The target was epididymal secretory protein E1 from Mirini.

Target sequence: MRPYVILVVLLAIHRCSCVTPHSDCQNLPTFPSVSIGDCTEQPCKLKSGTTVKFDLSILVRGYVTSMKVKVNAYAMGATVAYPLPNDDVCAGLTDAECPLDDGELVNFQLLFPVLDSFPAVPCIATVTVTSDQGVQGCMTASLQVVR

Starting minibinder sequence: NPPESEDVREMRREVERVREMVESGDDDEEAVEEVMEKIREAMENTDDPDDRHMFALFFFQMRLLMAMIRMRQAERAARQQ

The predicted pose of the binder on its target:
Amino acid sequence: MRPYVILVVLLAIHRCSCVTPHSDCQNLPTFPSVSIGDCTEQPCKLKSGTTVKFDLSILVRGYVTSMKVKVNAYAMGATVAYPLPNDDVCAGLTDAECPLDDGELVNFQLLFPVLDSFPAVPCIATVTVTSDQGVQGCMTASLQVVR
Amino acid sequence: NPPESEDVREMRREVERVREMVESGDDDEEAVEEVMEKIREAMENTDDPDDRHMFALFFFQMRLLMAMIRMRQAERAARQQ
């Protein structure tokens, strides 16, 4: 009984700790699940000098052959595009490969490098995934770079 | 230190110098723009995709510093009216 109870608790803890509070973009598809590192409350604290992993679930809309991700950072009154090492969502899928069928639930991992030299300022990141079939998901999150 | 080339290391020092300047309240836009141009040239001249991406992150950082300067200057101008 005890080993069985411990296993069930571990599974529940993993599922609960994988969800990060975030905001959906108005009138756009959402991501069914979002995890930003080990963040469980906003603002998500991002340690400088590390690469933070964003894990996003995507409910695929249409027959998708290509997907790109775009990140915009709003800080200090300006919106600036965040350069990603690779914007190819198909290459970043952890449990599937493109092409994708309508209604598939797939998982995408985005790598978000945070340089030591980045200013320790709050920002709002907008993450948008767009395919050859249109927007597949959009979210915003409040972030804070910390040392 | 496998990931960082000499060119990236030198540019990081330029970026850090300008970051410290701006964060101390010195709003020298020209100094920031000079580093941005050096970064742009470095991105165009490198064949290493890891270096190019690091330079792009430096450029992103410079744009944030420029936004900070412009916001502070606009606030000063508004107060003098």

All structures and effects on binding described here were computed, not measured.

The first candidate was His53Leu/Phe60Leu, both in binder helix 3. His53 hydrogen-bonded to the backbone of target Pro83 and lay against Leu84 and Pro85, while Phe60 covered target Ala73, Val80 through Pro83, and Phe118. The pair was predicted to weaken binding. Leu53 kept the packing without the hydrogen bond, and Leu60 no longer reached Ala73 or Ala81. Either loss could have been responsible.

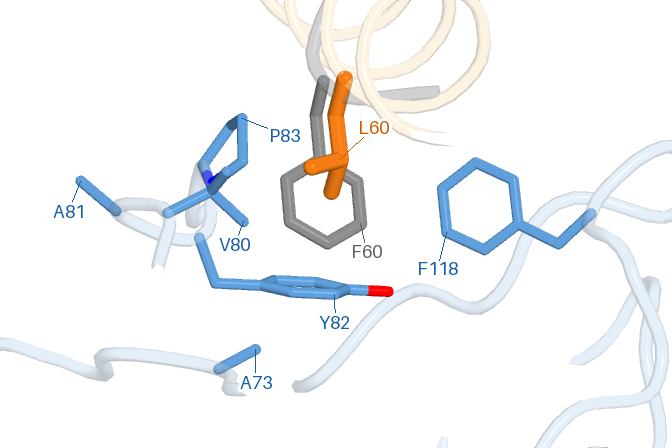
Phe60Leu beside target Ala73, Val80, Ala81, Tyr82, Pro83 and Phe118, with the old side chain gray, the new one orange and the target blue. These views use one predicted model apiece and draw its polar contacts as dashes; a bond that most other predictions lack is treated as absent in the text.

Glu23Gln/Ala67Gly changed a helix 1 glutamate with no steady target contact and a helix 3 alanine that grazed target Met76 and Ala78. It was computed to be strongly unfavorable, and no reliable pose emerged. Glycine may have destabilized the helix, or the lost charge may have mattered.

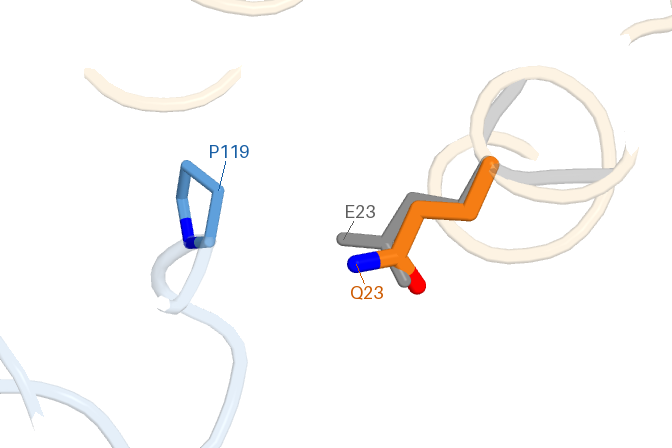
Glu23Gln near target Pro119, overlaid on the baseline pose.

In Val15Thr/Met54Val, binder Val15 had no lasting contact, whereas Met54 rested on target Leu115. The prediction was neutral, and the starting design remained the baseline. Neither new residue held a contact, which suggested that the methionine's reach to Leu115 was dispensable.

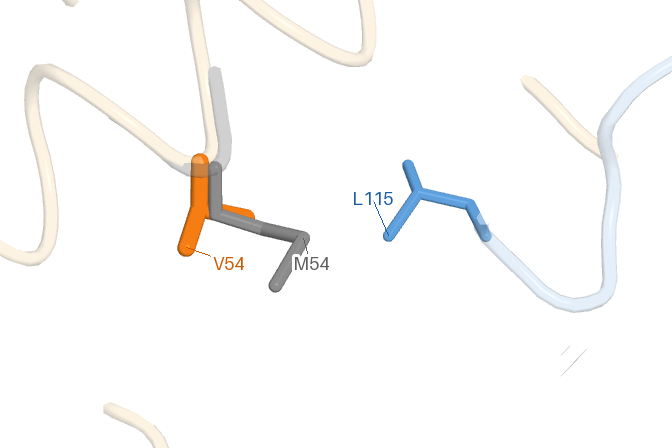
Met54Val near target Leu115.

Gln61Met replaced a helix 3 amide that hydrogen-bonded to the backbone and side chain of target Ser117 and touched Phe118. It came out level in the prediction and was not kept. Methionine lost those bonds but extended its packing to Pro119, while binder Arg19 picked up the Ser117 backbone, perhaps in compensation.

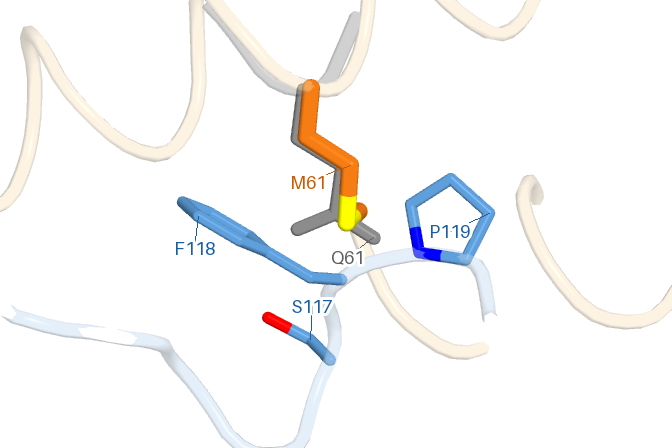
Gln61Met with target Ser117, Phe118 and Pro119.

Glu16Ile altered a helix 1 position that made no consistent contact. The mutation was expected to help and joined the baseline. Ile16 settled against target Ser117, and binder Arg19 gained hydrogen bonds to the Asp116 and Ser117 backbone and contact with Pro119, although binder Leu64 left target Met76. Removing a negative charge near Asp116 and adding nonpolar surface probably let helix 1 sit better on this loop.

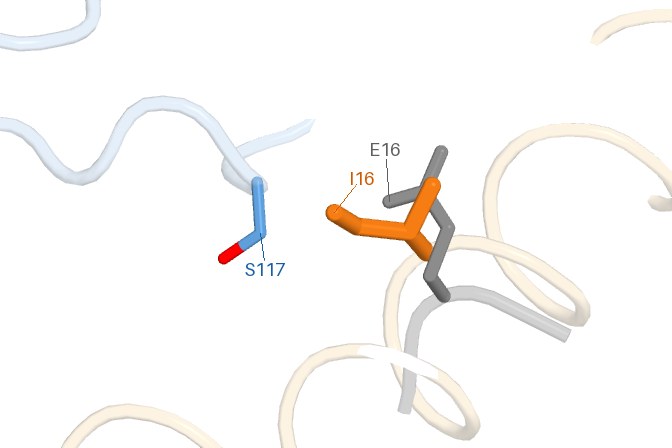
Glu16Ile beside target Ser117.

Next came Gln61Arg/Arg63Lys. Binder Gln61 was bonded to target Ser117 and lay along Phe118 and Pro119, and Arg63 leaned on target Val80. This candidate fell far behind in the prediction, with no dependable placement. A long, charged arginine may have fitted poorly against the loop, but the lysine's share was unknown.

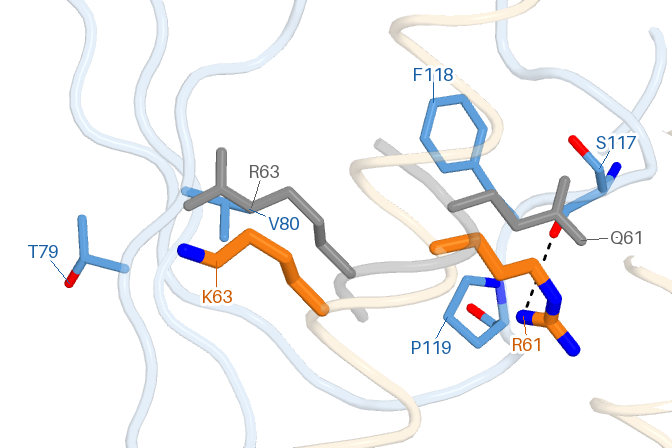
Gln61Arg/Arg63Lys with target Thr79, Val80, Ser117, Phe118 and Pro119.

Leu64Ile rearranged a helix 3 side chain that touched target Pro119. It was predicted to strengthen binding and was carried forward. Isoleucine kept Pro119 and added Ala75 and Val80, though binder Arg19 lost its bond to the Asp116 backbone. Branching closer to the helix apparently suited the nonpolar space between the target's strand and loop.

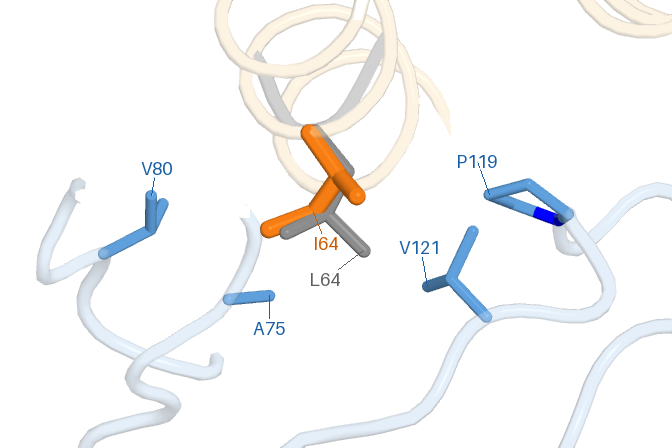
Leu64Ile among target Ala75, Val80, Pro119 and Val121.

In this baseline, binder Glu23 formed a salt bridge with target Arg147 and a hydrogen bond to the Ala120 backbone. Glu23Trp was expected to hurt badly, and the complex could not be modelled with confidence. Tryptophan removed the carboxylate behind both interactions, and its bulk may also have crowded the loop.

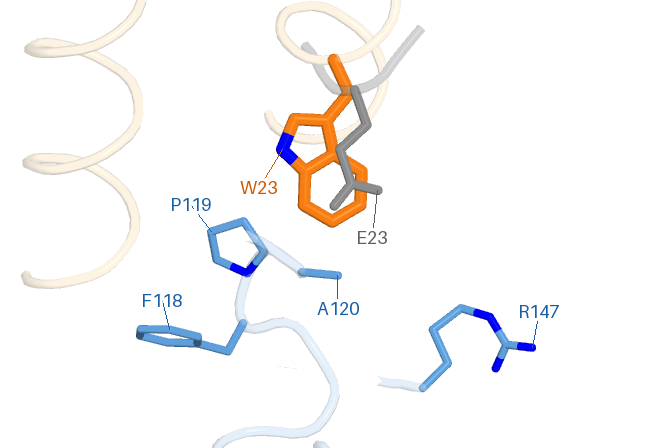
Glu23Trp near target Phe118, Pro119, Ala120 and Arg147.

Met68Glu changed a helix 3 residue that lay against target Met76 and Val121. The predicted effect was severely deleterious, leaving no trustworthy pose. The likely cost was burying a charge against nonpolar side chains that could not replace the water around it.

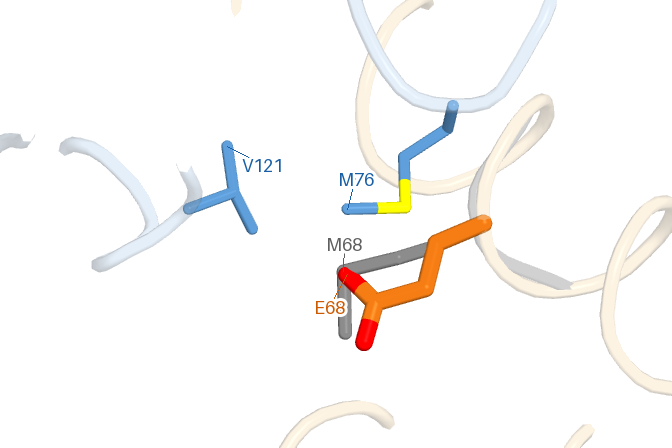
Met68Glu near target Met76 and Val121, overlaid on the baseline pose.

His53Leu/Ala56Phe involved two binder residues on target Pro83, with His53 also bonding to its backbone and touching Pro85. The candidate was predicted to weaken binding greatly. Leu53 only brushed Pro83, and Phe56 lay on Val80 instead. Binder Phe60 shifted from Ala81 toward Ala78 and Thr79, Phe58 left Leu115, and Arg19 traded the Ser117 backbone for that of Asp116. The new ring may have displaced the helix, although neither mutation was tested alone.

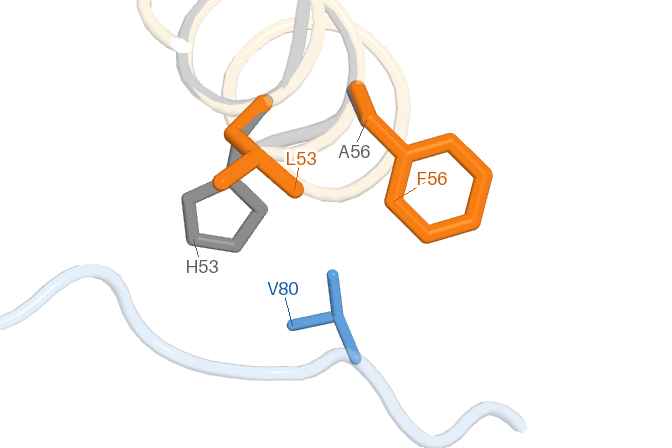
His53Leu/Ala56Phe near target Val80, with the baseline binder overlaid on the new pose.

Glu23Tyr returned to the binder glutamate paired with target Arg147 and the Ala120 backbone. It was computed to be highly unfavorable, and its pose was uncertain. As with tryptophan, a bulky, uncharged ring seemed a poor substitute for an acid facing arginine.

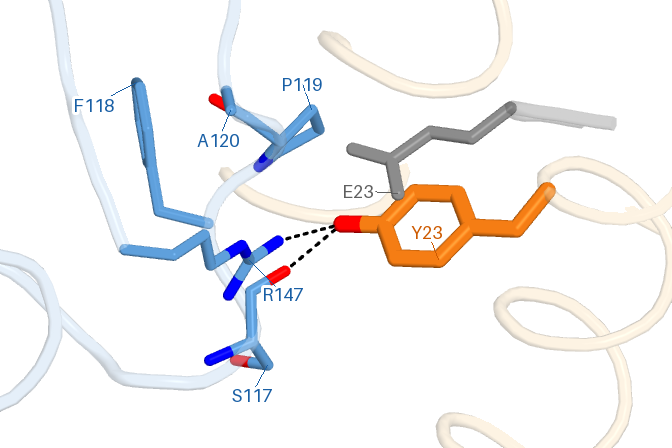
Glu23Tyr near target Ser117 through Ala120 and Arg147.

Arg12His/Ile64Met combined changes to a helix 1 arginine, salt-bridged to target Asp116, and the isoleucine on target Ala75, Val80 and Pro119. It came out well behind in the prediction. His12 hydrogen-bonded to Ser117 instead, Met64 lost Pro119, and binder Asn1 made new contacts with target Gly49, Leu115 and Asp116. A poorer fit at position 64 was plausible, but could not be separated from the change at position 12.

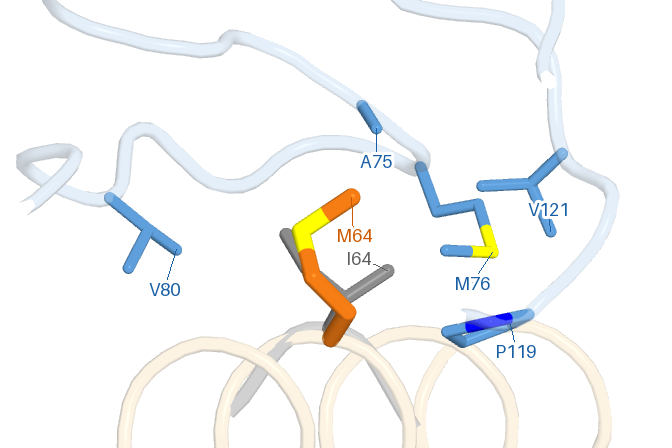
Ile64Met among target Ala75, Met76, Val80, Pro119 and Val121.

Ala31Pro/Gln61Asn paired a helix 2 position lacking target contacts with the glutamine that bonded to target Ser117 and touched Phe118 and Pro119. Predicted to be beneficial, it became the baseline. Asn61 kept the Ser117 bonds and Phe118 contact but gave up Pro119, which binder Met68 now reached, and Arg19 regained the Asp116 backbone. The shorter amide may have drawn the loop closer, or Pro31, still without contacts, may have steadied the binder's fold.

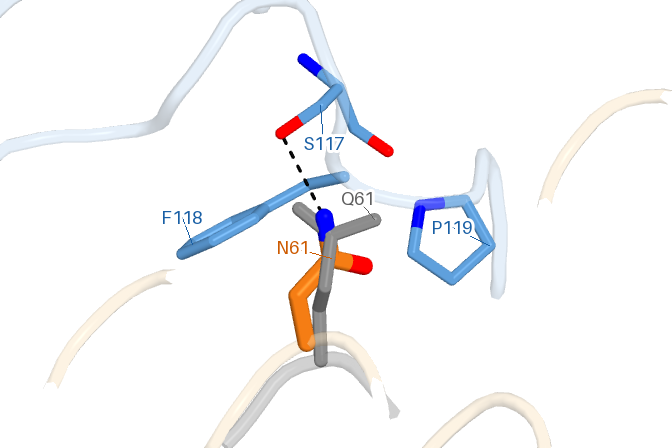
Gln61Asn with target Ser117, Phe118 and Pro119.

His53Phe exchanged the binder ring that now lay on target Leu84 and Pro85 without a hydrogen bond. Predicted binding was essentially unchanged, so histidine stayed. Phenylalanine also reached Pro83 and Pro113, but the wider contact evidently added little.

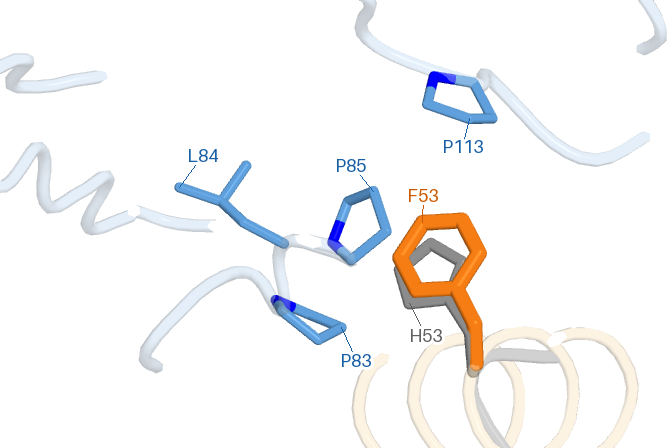
His53Phe with target Pro83, Leu84, Pro85 and Pro113.

Arg12Gln/Leu65Val altered the binder's salt bridge to target Asp116 and a helix 3 leucine resting on target Pro119. The pair was computed to be neutral and was not adopted. Each new residue only skimmed its former partner, suggesting that both contacts were peripheral.

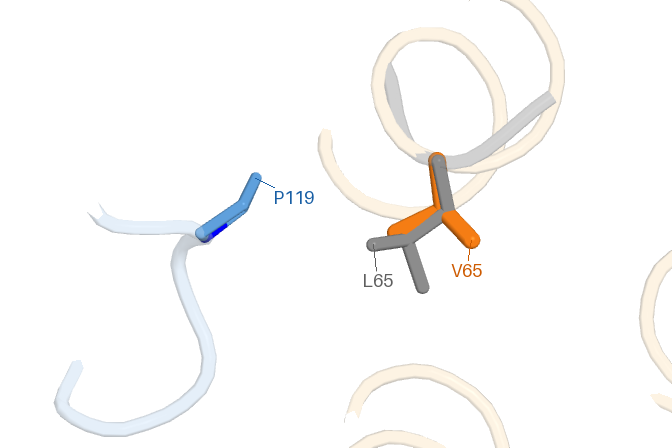
Leu65Val beside target Pro119.

Ala56Gln lengthened the small binder residue on target Pro83. It was expected neither to help nor to hurt, and alanine was retained. Glutamine still touched Pro83 and found no new partner, perhaps because its flexible tip could turn toward solvent.

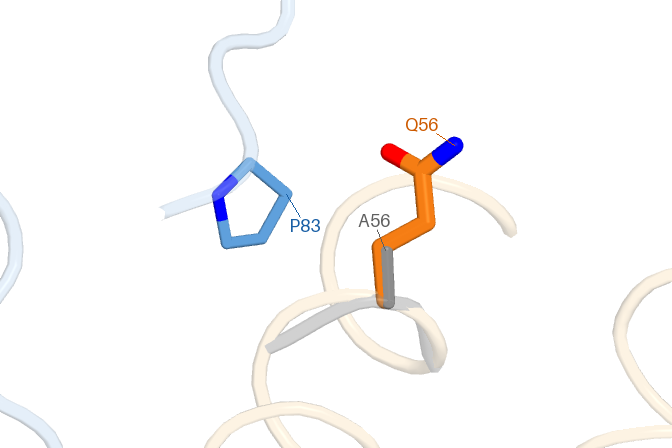
Ala56Gln beside target Pro83.

Glu23Asp shortened the binder acid paired with target Arg147. The candidate tied with the baseline in the prediction and was set aside. Aspartate preserved the salt bridge, although binder Ile16 lost contact with target Ser117. Negative charge appeared to matter more here than exact length.

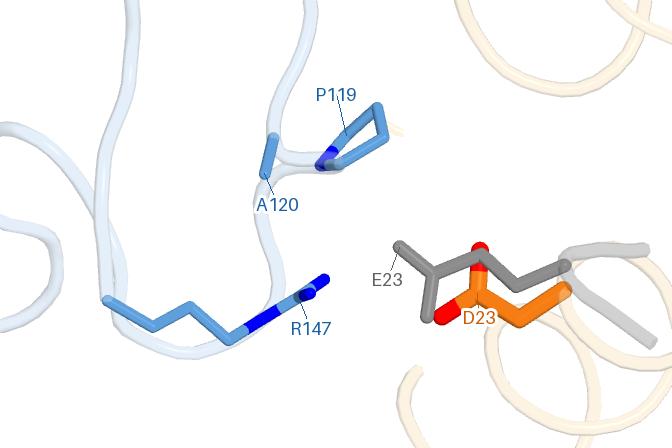
Glu23Asp near target Pro119, Ala120 and Arg147.

Arg63Met removed the charge from the binder side chain lying on target Val80. Its predicted effect was negligible, and the baseline stood. Methionine made the same contact, implying that arginine had served mainly through its hydrocarbon stem.

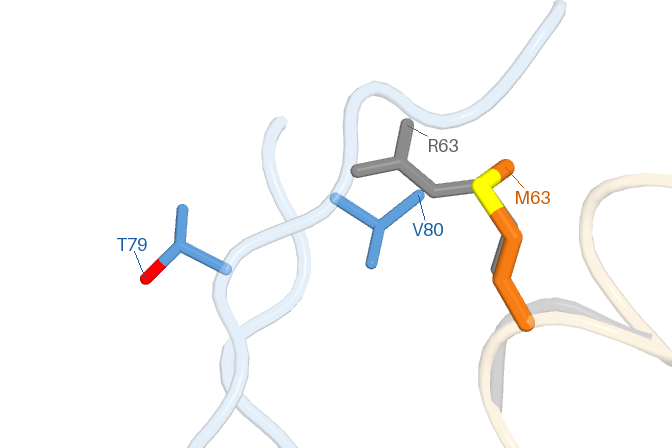
Arg63Met beside target Thr79 and Val80.

Arg12Tyr replaced the binder arginine that was salt-bridged to target Asp116. This mutation was predicted to be neutral and was not kept. Tyrosine hydrogen-bonded to Asp116 and lay against it and Ser117, another sign that a positive charge was optional here.

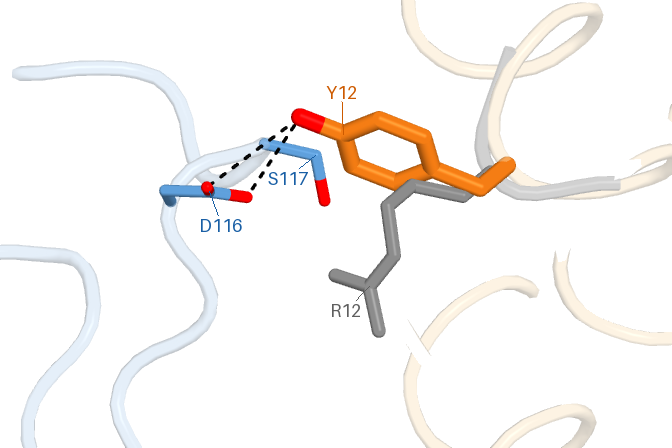
Arg12Tyr with target Asp116 and Ser117.

The best design carried Glu16Ile/Ala31Pro/Gln61Asn/Leu64Ile. It came out far ahead of the starting design in the prediction, with a confidently modelled interface.

Final sequence: NPPESEDVREMRREVIRVREMVESGDDDEEPVEEVMEKIREAMENTDDPDDRHMFALFFFNMRILMAMIRMRQAERAARQQ

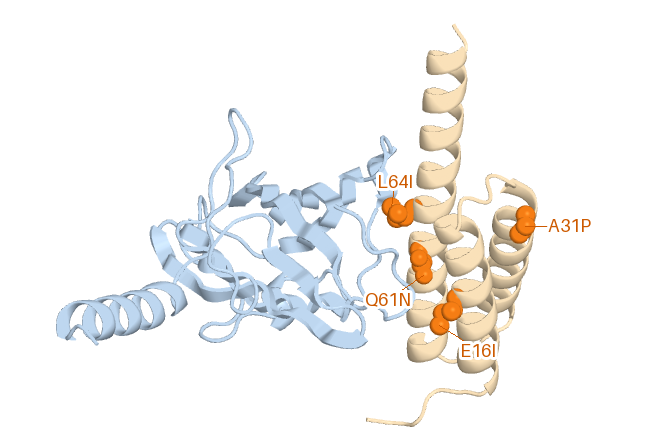
The final complex, with the target pale blue, the binder pale orange and side chains differing from the start shown as orange spheres.

Overall, the predictions favored a nonpolar face on binder helix 3. Leu57 and Phe60 covered the target surface around Tyr82, Pro83, Leu115 and Phe118, although Leu57 was never varied and Phe60 only as part of a pair. Further along, the preference was for isoleucine at 64, between target Val80 and Pro119, and nonpolar methionine at 68, against Met76 and Val121. Along the target's Asp116 to Pro119 loop, the best arrangement used binder Ile16 for packing, with Arg19 and a short amide at 61 for hydrogen bonds. An acid at binder position 23 suited target Arg147.

Binder positions 12, 54, 63 and 65 tolerated some substitutions, as did 53 with phenylalanine and 56 with glutamine. The predictions argued most clearly against large aromatics at 23 and glutamate at 68. Gln23, Leu53, Phe56, Leu60, Arg61, Met64 and Gly67 also warranted caution in the binder, though each appeared only alongside another mutation.